Substitutions in a minibinder designed against pyruvate phosphate dikinase

The target was pyruvate phosphate dikinase (PpdK) from environmental samples, possibly a single domain of the enzyme.

Target sequence: MVFGNMGNDSATGVVFTRNGQNGIKEIEGEYLLNAQGEDVVAGVRTGKEILMLRKDMSKSYNELSNACKKLERHFREPQDIEFTIEQGKFYLLQTRTAKMSAAALIKTSVDMVKEN

Starting minibinder sequence: SYFSKKERLEILKELKKLAKHPKLSKDNKRIIRKVVKELEENIDDFEFTEAAKELLKVGKKILEENQ

Structure prediction before any mutation:
Amino acid sequence: MVFGNMGNDSATGVVFTRNGQNGIKEIEGEYLLNAQGEDVVAGVRTGKEILMLRKDMSKSYNELSNACKKLERHFREPQDIEFTIEQGKFYLLQTRTAKMSAAALIKTSVDMVKEN
Amino acid sequence: SYFSKKERLEILKELKKLAKHPKLSKDNKRIIRKVVKELEENIDDFEFTEAAKELLKVGKKILEENQ
């Protein structure tokens, strides 16, 4: 066996298409790298903030961003998205209407009326 | 900011009327109705009331621009 079993081309994560606390139009969430070559830590791995994905897997981040836009357009509501990335490819696992704070709901409502 | 309960109920009434306006898109009416429901459930939330007033202003501006 050689060192070629190190794969940092996979990840699993959850995002809101808009900030669920204040409603600002930005992707918010976390992801974990599913790398076999990172056998450094025993126990719970802490998720990385989703903006770090832009640096770790830029192509997959762009696919996520595009999916967020399409899902919001389709459902006409901010979405709560579970996704995985395998071998650099983005896969949507689940989506549902995002549960927003009352302030975030109103902010996103104002913004989406302006965007239509 | 500060709104009396009477002022909040007036904003709610105006939003309900706006949500039925025939010149607003179906999607914008649905969004406004969702806000009306939340405002009814959270009538004492000062931040919520200010944002609802902003939505009313934006909705009226859309109607003026489509004239």
């Amino acid at each position: 066996m050689v060192f070629g079993n190190m794969g940092n081309d996979s990840a699993t994560g959850v995002v809101f298409t808009r900030n669920g606390q204040n409603g600002i139009k930005e992707i918010e969430g976390e992801y974990l790298l599913n790398a076999q070559g990172e056998d450094v830590v025993a126990g719970v791995r802490t998720g990385k903030e989703i903006l770090m994905l832009r640096k770790d897997m830029s192509k997959s981040y762009n696919e996520l961003s595009n999916a967020c836009k399409k899902l919001e357009r389709h459902f006409r509501e901010p979405q709560d998205i579970e996704f995985t990335i395998e071998q650099g490819k983005f896969y949507l696992l689940q989506t549902r209407t995002a549960k927003m704070s009352a302030a975030a709901l109103i902010k996103t409502s104002v913004d989406m009326v302006k965007e239509n | 900011s500060y709104f009396s309960k009477k002022e909040r109920l007036e904003i709610l009434k105006e939003l309900k009327k706006l949500a039925k306006h025939p010149k607003l898109s179906k999607d914008n009416k649905r969004i406004i109705r969702k806000v009306v429901k939340e405002l009814e459930e959270n009538i004492d939330d000062f931040e919520f009331t200010e944002a609802a007033k902003e939505l009313l202003k934006v909705g009226k501006k859309i109607l003026e621009e489509n004239q």

All structures and effects described here came from computational modelling and interface scoring, not from experiment.

The first variant, L55A, was inferior to the starting design by the score. L55, in the binder's third helix, had rested against target V110 and V113, and with alanine no reliable binding mode was predicted. The methyl group was probably too short to cover these two hydrophobic side chains.

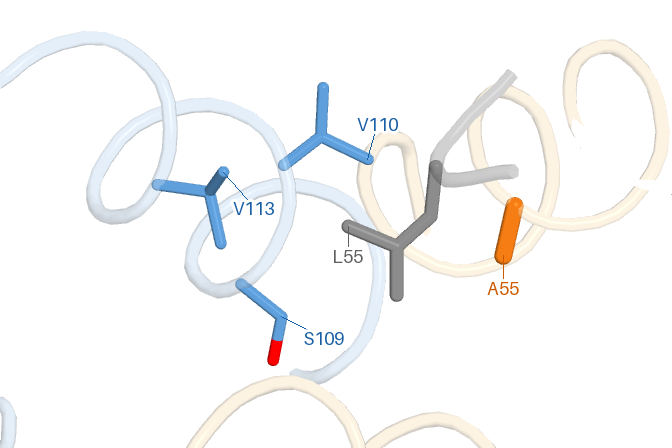
L55A, overlaid on the earlier design's pose, near target S109, V110 and V113, with the old side chain gray, the new one orange and target residues blue. Each close-up shows one of several predicted models, with close polar atoms joined by dashes; the text follows the consensus of the predictions, so the two can differ.

L55P was expected to be a much weaker binder than the starting design, and the model could not place it with confidence. Besides removing the leucine from target V110 and V113, proline lacks a backbone amide hydrogen and may have distorted the third helix.

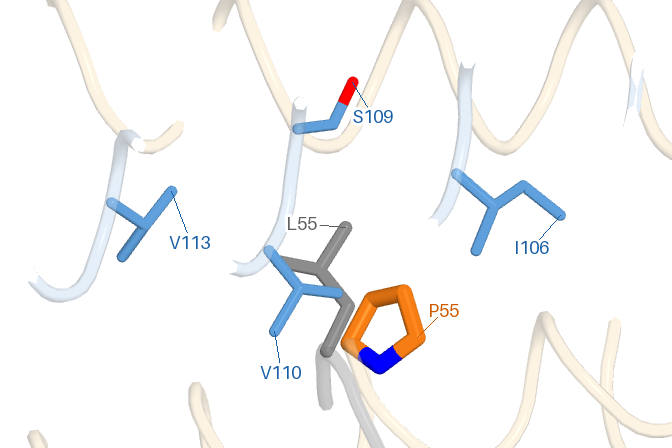
L55P with target I106, S109, V110 and V113.

With L55V, the design was inferior by the score and again had no dependable pose. Valine is hydrophobic, but shorter than leucine and less favorable in a helix, so hydrophobicity alone seemed insufficient opposite target V110 and V113. The starting design remained the running best.

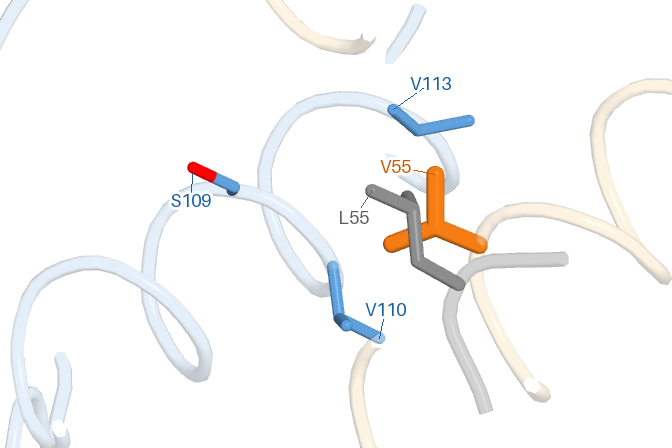
L55V beside target S109, V110 and V113.

A51Y was expected to bind more strongly and became the running best. A51, one turn before L55 in the third helix, had touched only target I106, whereas tyrosine also reached A103 and K107. Its ring probably covered nonpolar surface that alanine had left exposed, including the aliphatic part of the lysine.

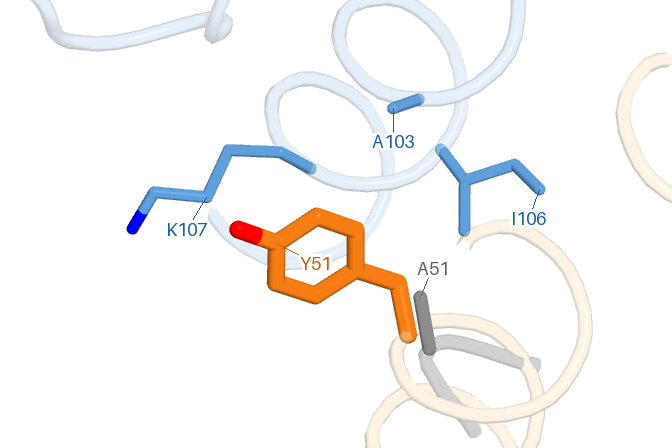
A51Y with target A103, I106 and K107.

The combination of N28V and L55M was far inferior to the running best by the score, and its placement was uncertain. N28, in the binder's second helix, had contacted target V113 and hydrogen-bonded to N116, a bond that a valine side chain cannot make. Methionine was also a more flexible partner than leucine for target V110 and V113. Either substitution could have been responsible.

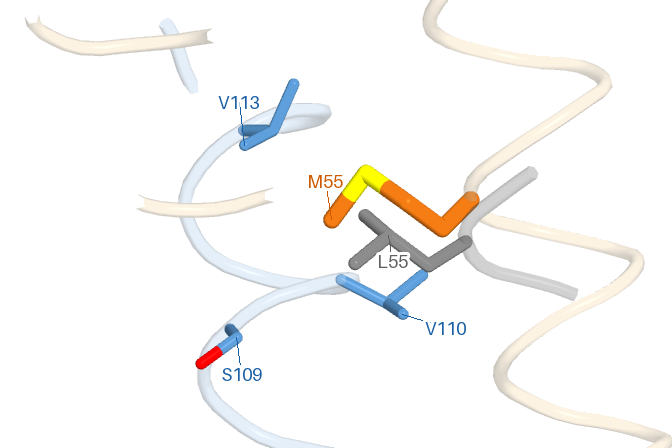
L55M, one of the two substitutions, near target S109, V110 and V113.

F48M together with Y51W gave a weaker predicted binder, for which no convincing complex emerged. In the running best, F48 lay against target A102, A103 and I106, next to Y51 on A103, I106 and K107. A flexible chain and a larger ring may have fitted this shared patch less well, but their effects could not be separated.

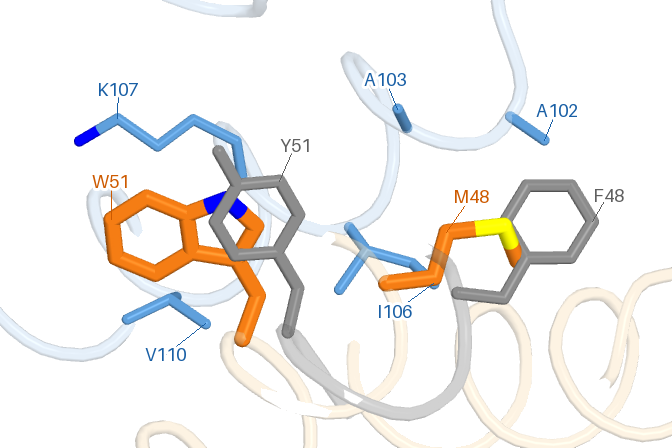
Y51W and F48M with target A102, A103, I106, K107 and V110.

R30Q was far inferior by the score and left the binding mode unresolved. R30, in the second helix, had formed a salt bridge with E77 in a target loop. Glutamine is shorter and neutral, so loss of this charge pair was a likely cause.

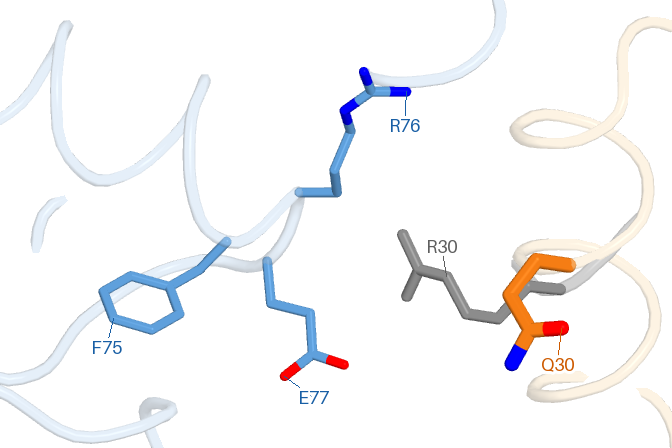
R30Q near target F75, R76 and E77.

F48A was expected to be a much stronger binder and replaced the running best. The phenylalanine in the third helix had contacted target A102, A103 and I106, which alanine only grazed. Elsewhere, binder N42 gained a contact with target A102, and binder D27 a hydrogen bond to target N116. Removing the ring may have let the binder settle more favorably along the target helix.

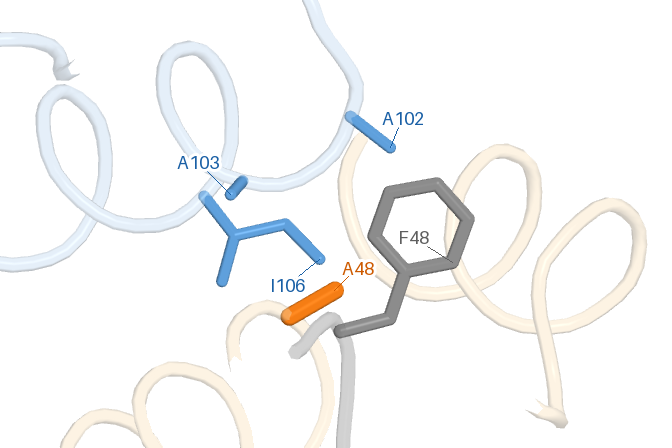
F48A with target A102, A103 and I106.

The variant carrying D27N and I31V, both in the second helix, was far inferior by the score. D27 had made a salt bridge with target R76 and a hydrogen bond to N116; asparagine made neither, although it still touched R76. Valine kept the contacts of I31 with target S109 and V113. Binder K34 gained a hydrogen bond to target S109, but binder N28 lost its contacts with V113 and N116, and L55 no longer met V113. This end of the interface appeared to have loosened, though neither substitution could be singled out.

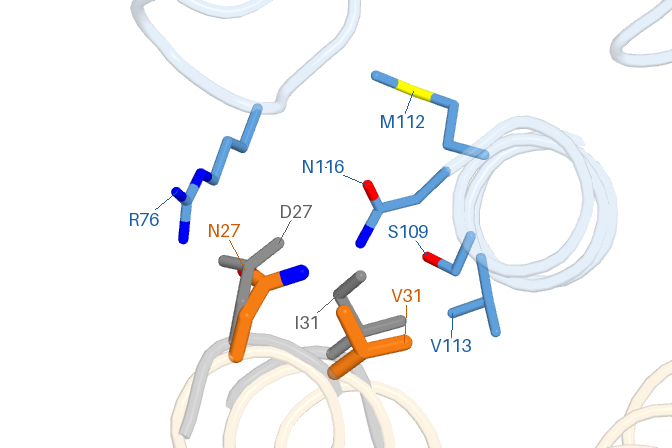
I31V and D27N with target R76, S109, M112, V113 and N116.

R30Q, now made in the design containing Y51 and A48, was expected to be a weaker binder. Here arginine had both paired with target E77 and hydrogen-bonded to the backbone of R76, while glutamine made no persistent contact. The hydrogen bond from binder D27 to target N116 and the contact of binder K34 with target L105 also disappeared. The long, cationic side chain therefore seemed to steady the second helix.

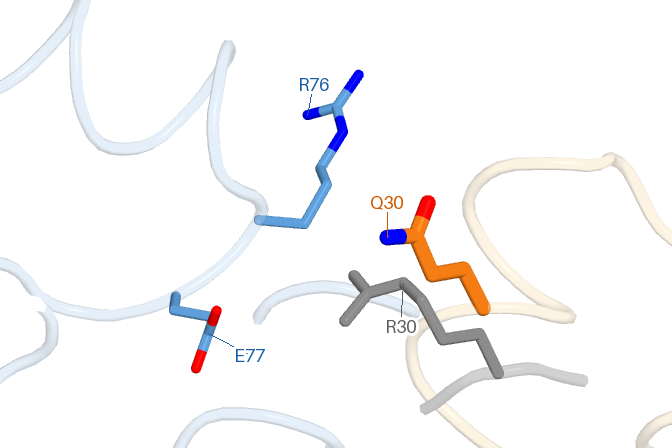
R30Q beside target R76 and E77.

By the score, A48V was far inferior to the running best. Valine pressed on target A102 and I106, which alanine had only brushed, yet binder N42 lost its contact with A102. As with phenylalanine, extra bulk at this position may have held the neighboring loop away from the target. More contact at one residue did not mean a better interface overall.

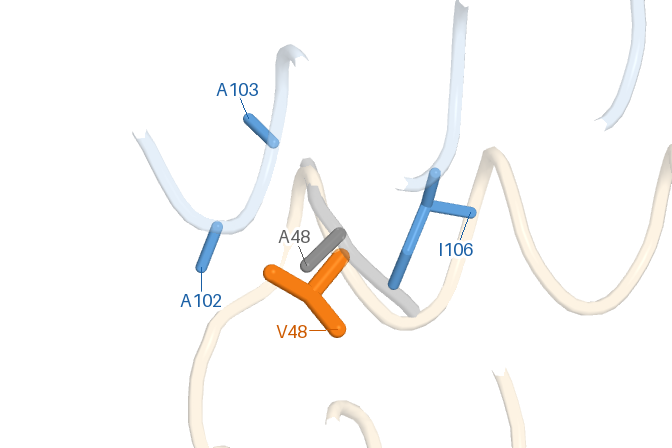
A48V with target A102, A103 and I106.

D27E with T49V was superior by the score, and both substitutions were carried into the new running best. Glutamate lay against target R76 but lacked the aspartate's salt bridge to it and hydrogen bond to N116. Position 49, in the third helix, had no lasting target contact as either threonine or valine. The contacts did not explain the gain, and neither substitution was tested alone.

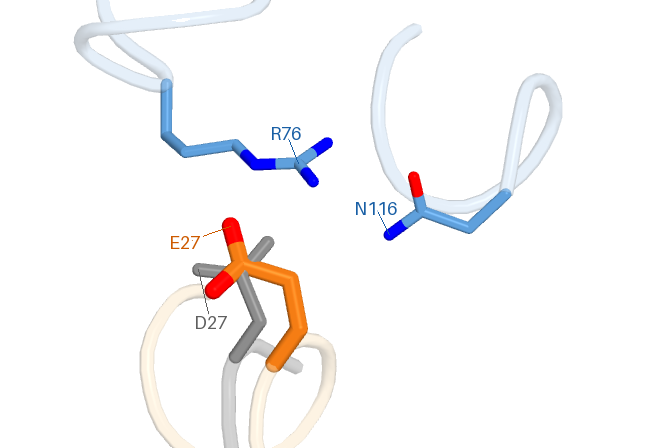
D27E, one of the two substitutions, near target R76 and N116.

D45K was expected to bind much more weakly. D45, in the loop before the binder's third helix, had only skimmed target A102 and A103, and lysine made no consistent contact. Binder K34, E47 and A48 also lost nonpolar contacts with target E77, A103 and A102, respectively. Aspartate often caps the start of a helix, so the substitution may have disturbed the local structure, although the charge reversal could also have mattered.

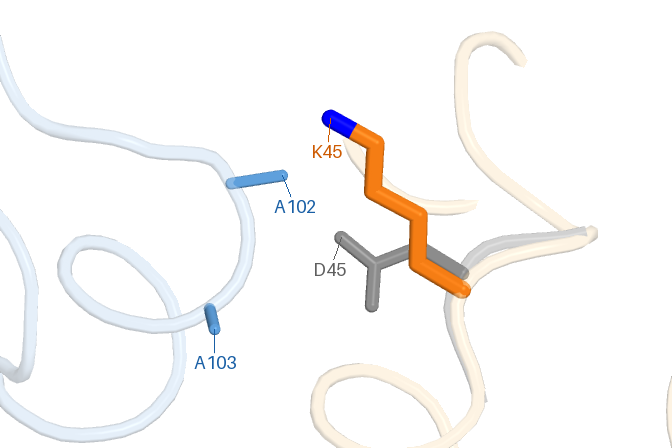
D45K near target A102 and A103.

E54A produced a design far inferior by the score. E54, in the third helix, had lain against target V110 and formed a salt bridge with K114, while alanine retained only a marginal contact with V110. Glutamate probably served two purposes, with its methylene groups covering the valine and its carboxylate pairing with the lysine.

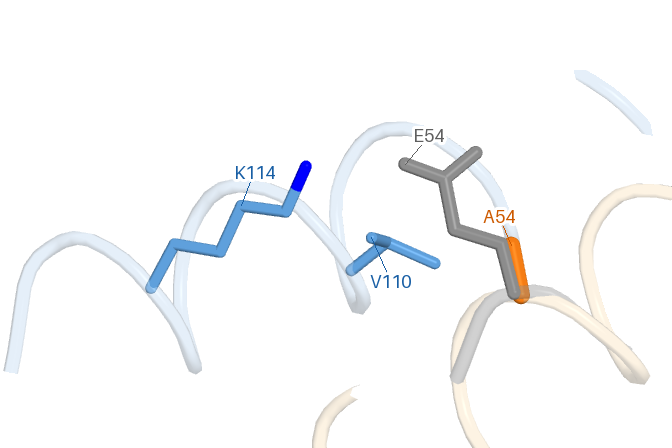
E54A with target V110 and K114.

E38H combined with A48L was expected to be a much weaker binder, and the model found no trustworthy arrangement for it. E38, in the second helix, had extended across target A102, L105 and I106, and A48 had sat against A102. A histidine ring and a leucine may have crowded this end of the target helix, but the contribution of each was unknown.

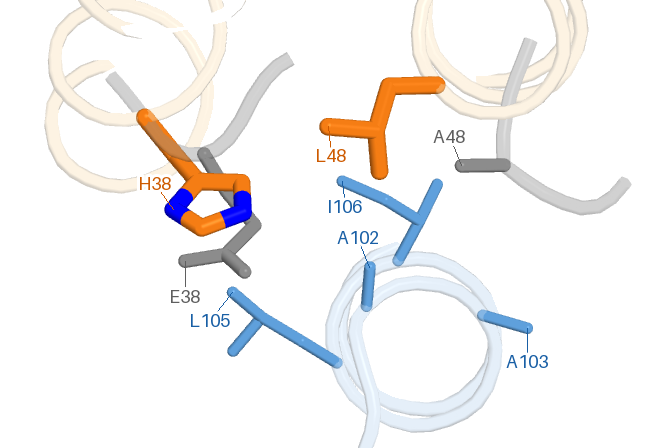
E38H and A48L with target A102, A103, L105 and I106.

R30G paired with A48L was also far inferior by the score, with no well-defined pose. Glycine removed the side chain that had bound target E77 and the R76 backbone, and it tends to destabilize helices. Leucine again added bulk opposite target A102. Both changes resembled earlier unfavorable ones, but neither was isolated here, and the running best was retained.

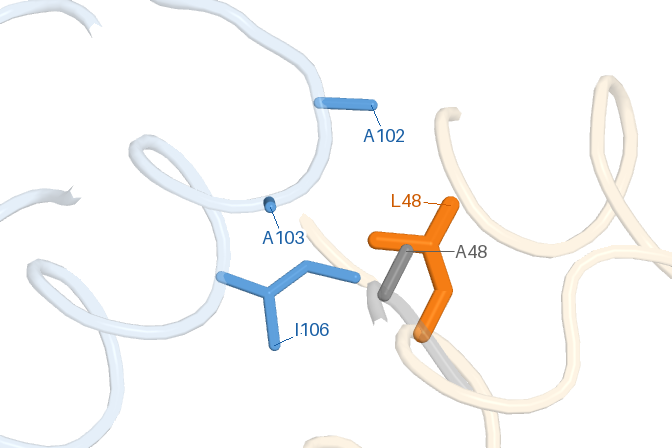
A48L, one of the two substitutions, near target A102, A103 and I106.

The best design overall carried D27E, F48A, T49V and A51Y. It was far superior to the starting design by the score, and its interface was predicted with confidence.

Final minibinder sequence: SYFSKKERLEILKELKKLAKHPKLSKENKRIIRKVVKELEENIDDFEAVEYAKELLKVGKKILEENQ

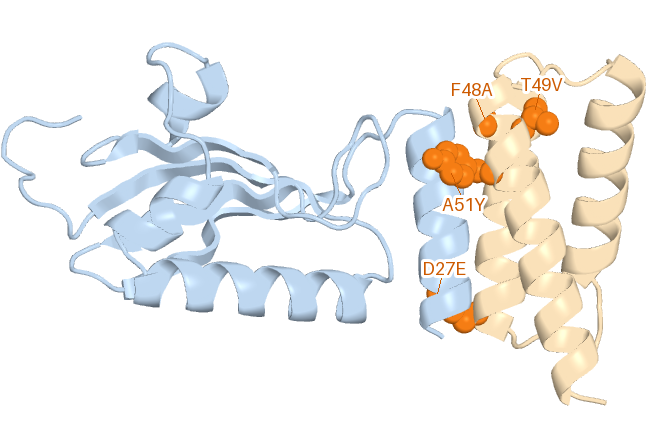
The final complex, with the target pale blue, the binder pale orange and side chains that differ from the start shown as orange spheres.

The predictions favored a binder whose second and third helices covered the largely nonpolar face of the target helix from A102 to K114. Leucine at binder position 55 suited target V110 and V113, and tyrosine at 51 spanned A103, I106 and K107. Position 48 did best with alanine, which appeared to leave room for binder N42 to reach target A102. Binder I31, V35, E38, E47 and V58 completed this surface in the model, although none was varied alone.

Around this core, the predictions favored arginine at binder position 30 for target E77 and the R76 backbone, glutamate at 54 for target V110 and K114, and aspartate over lysine at loop position 45. Binder K34 also paired with target E77, and N28 hydrogen-bonded to target N116. Glutamate at 27 and valine at 49 were supported only as a pair. The changes to avoid, as modelled, were shorter side chains or proline at 55, anything bulkier than alanine at 48, a charge reversal at 45, and loss of the salt bridges made by positions 30 and 54.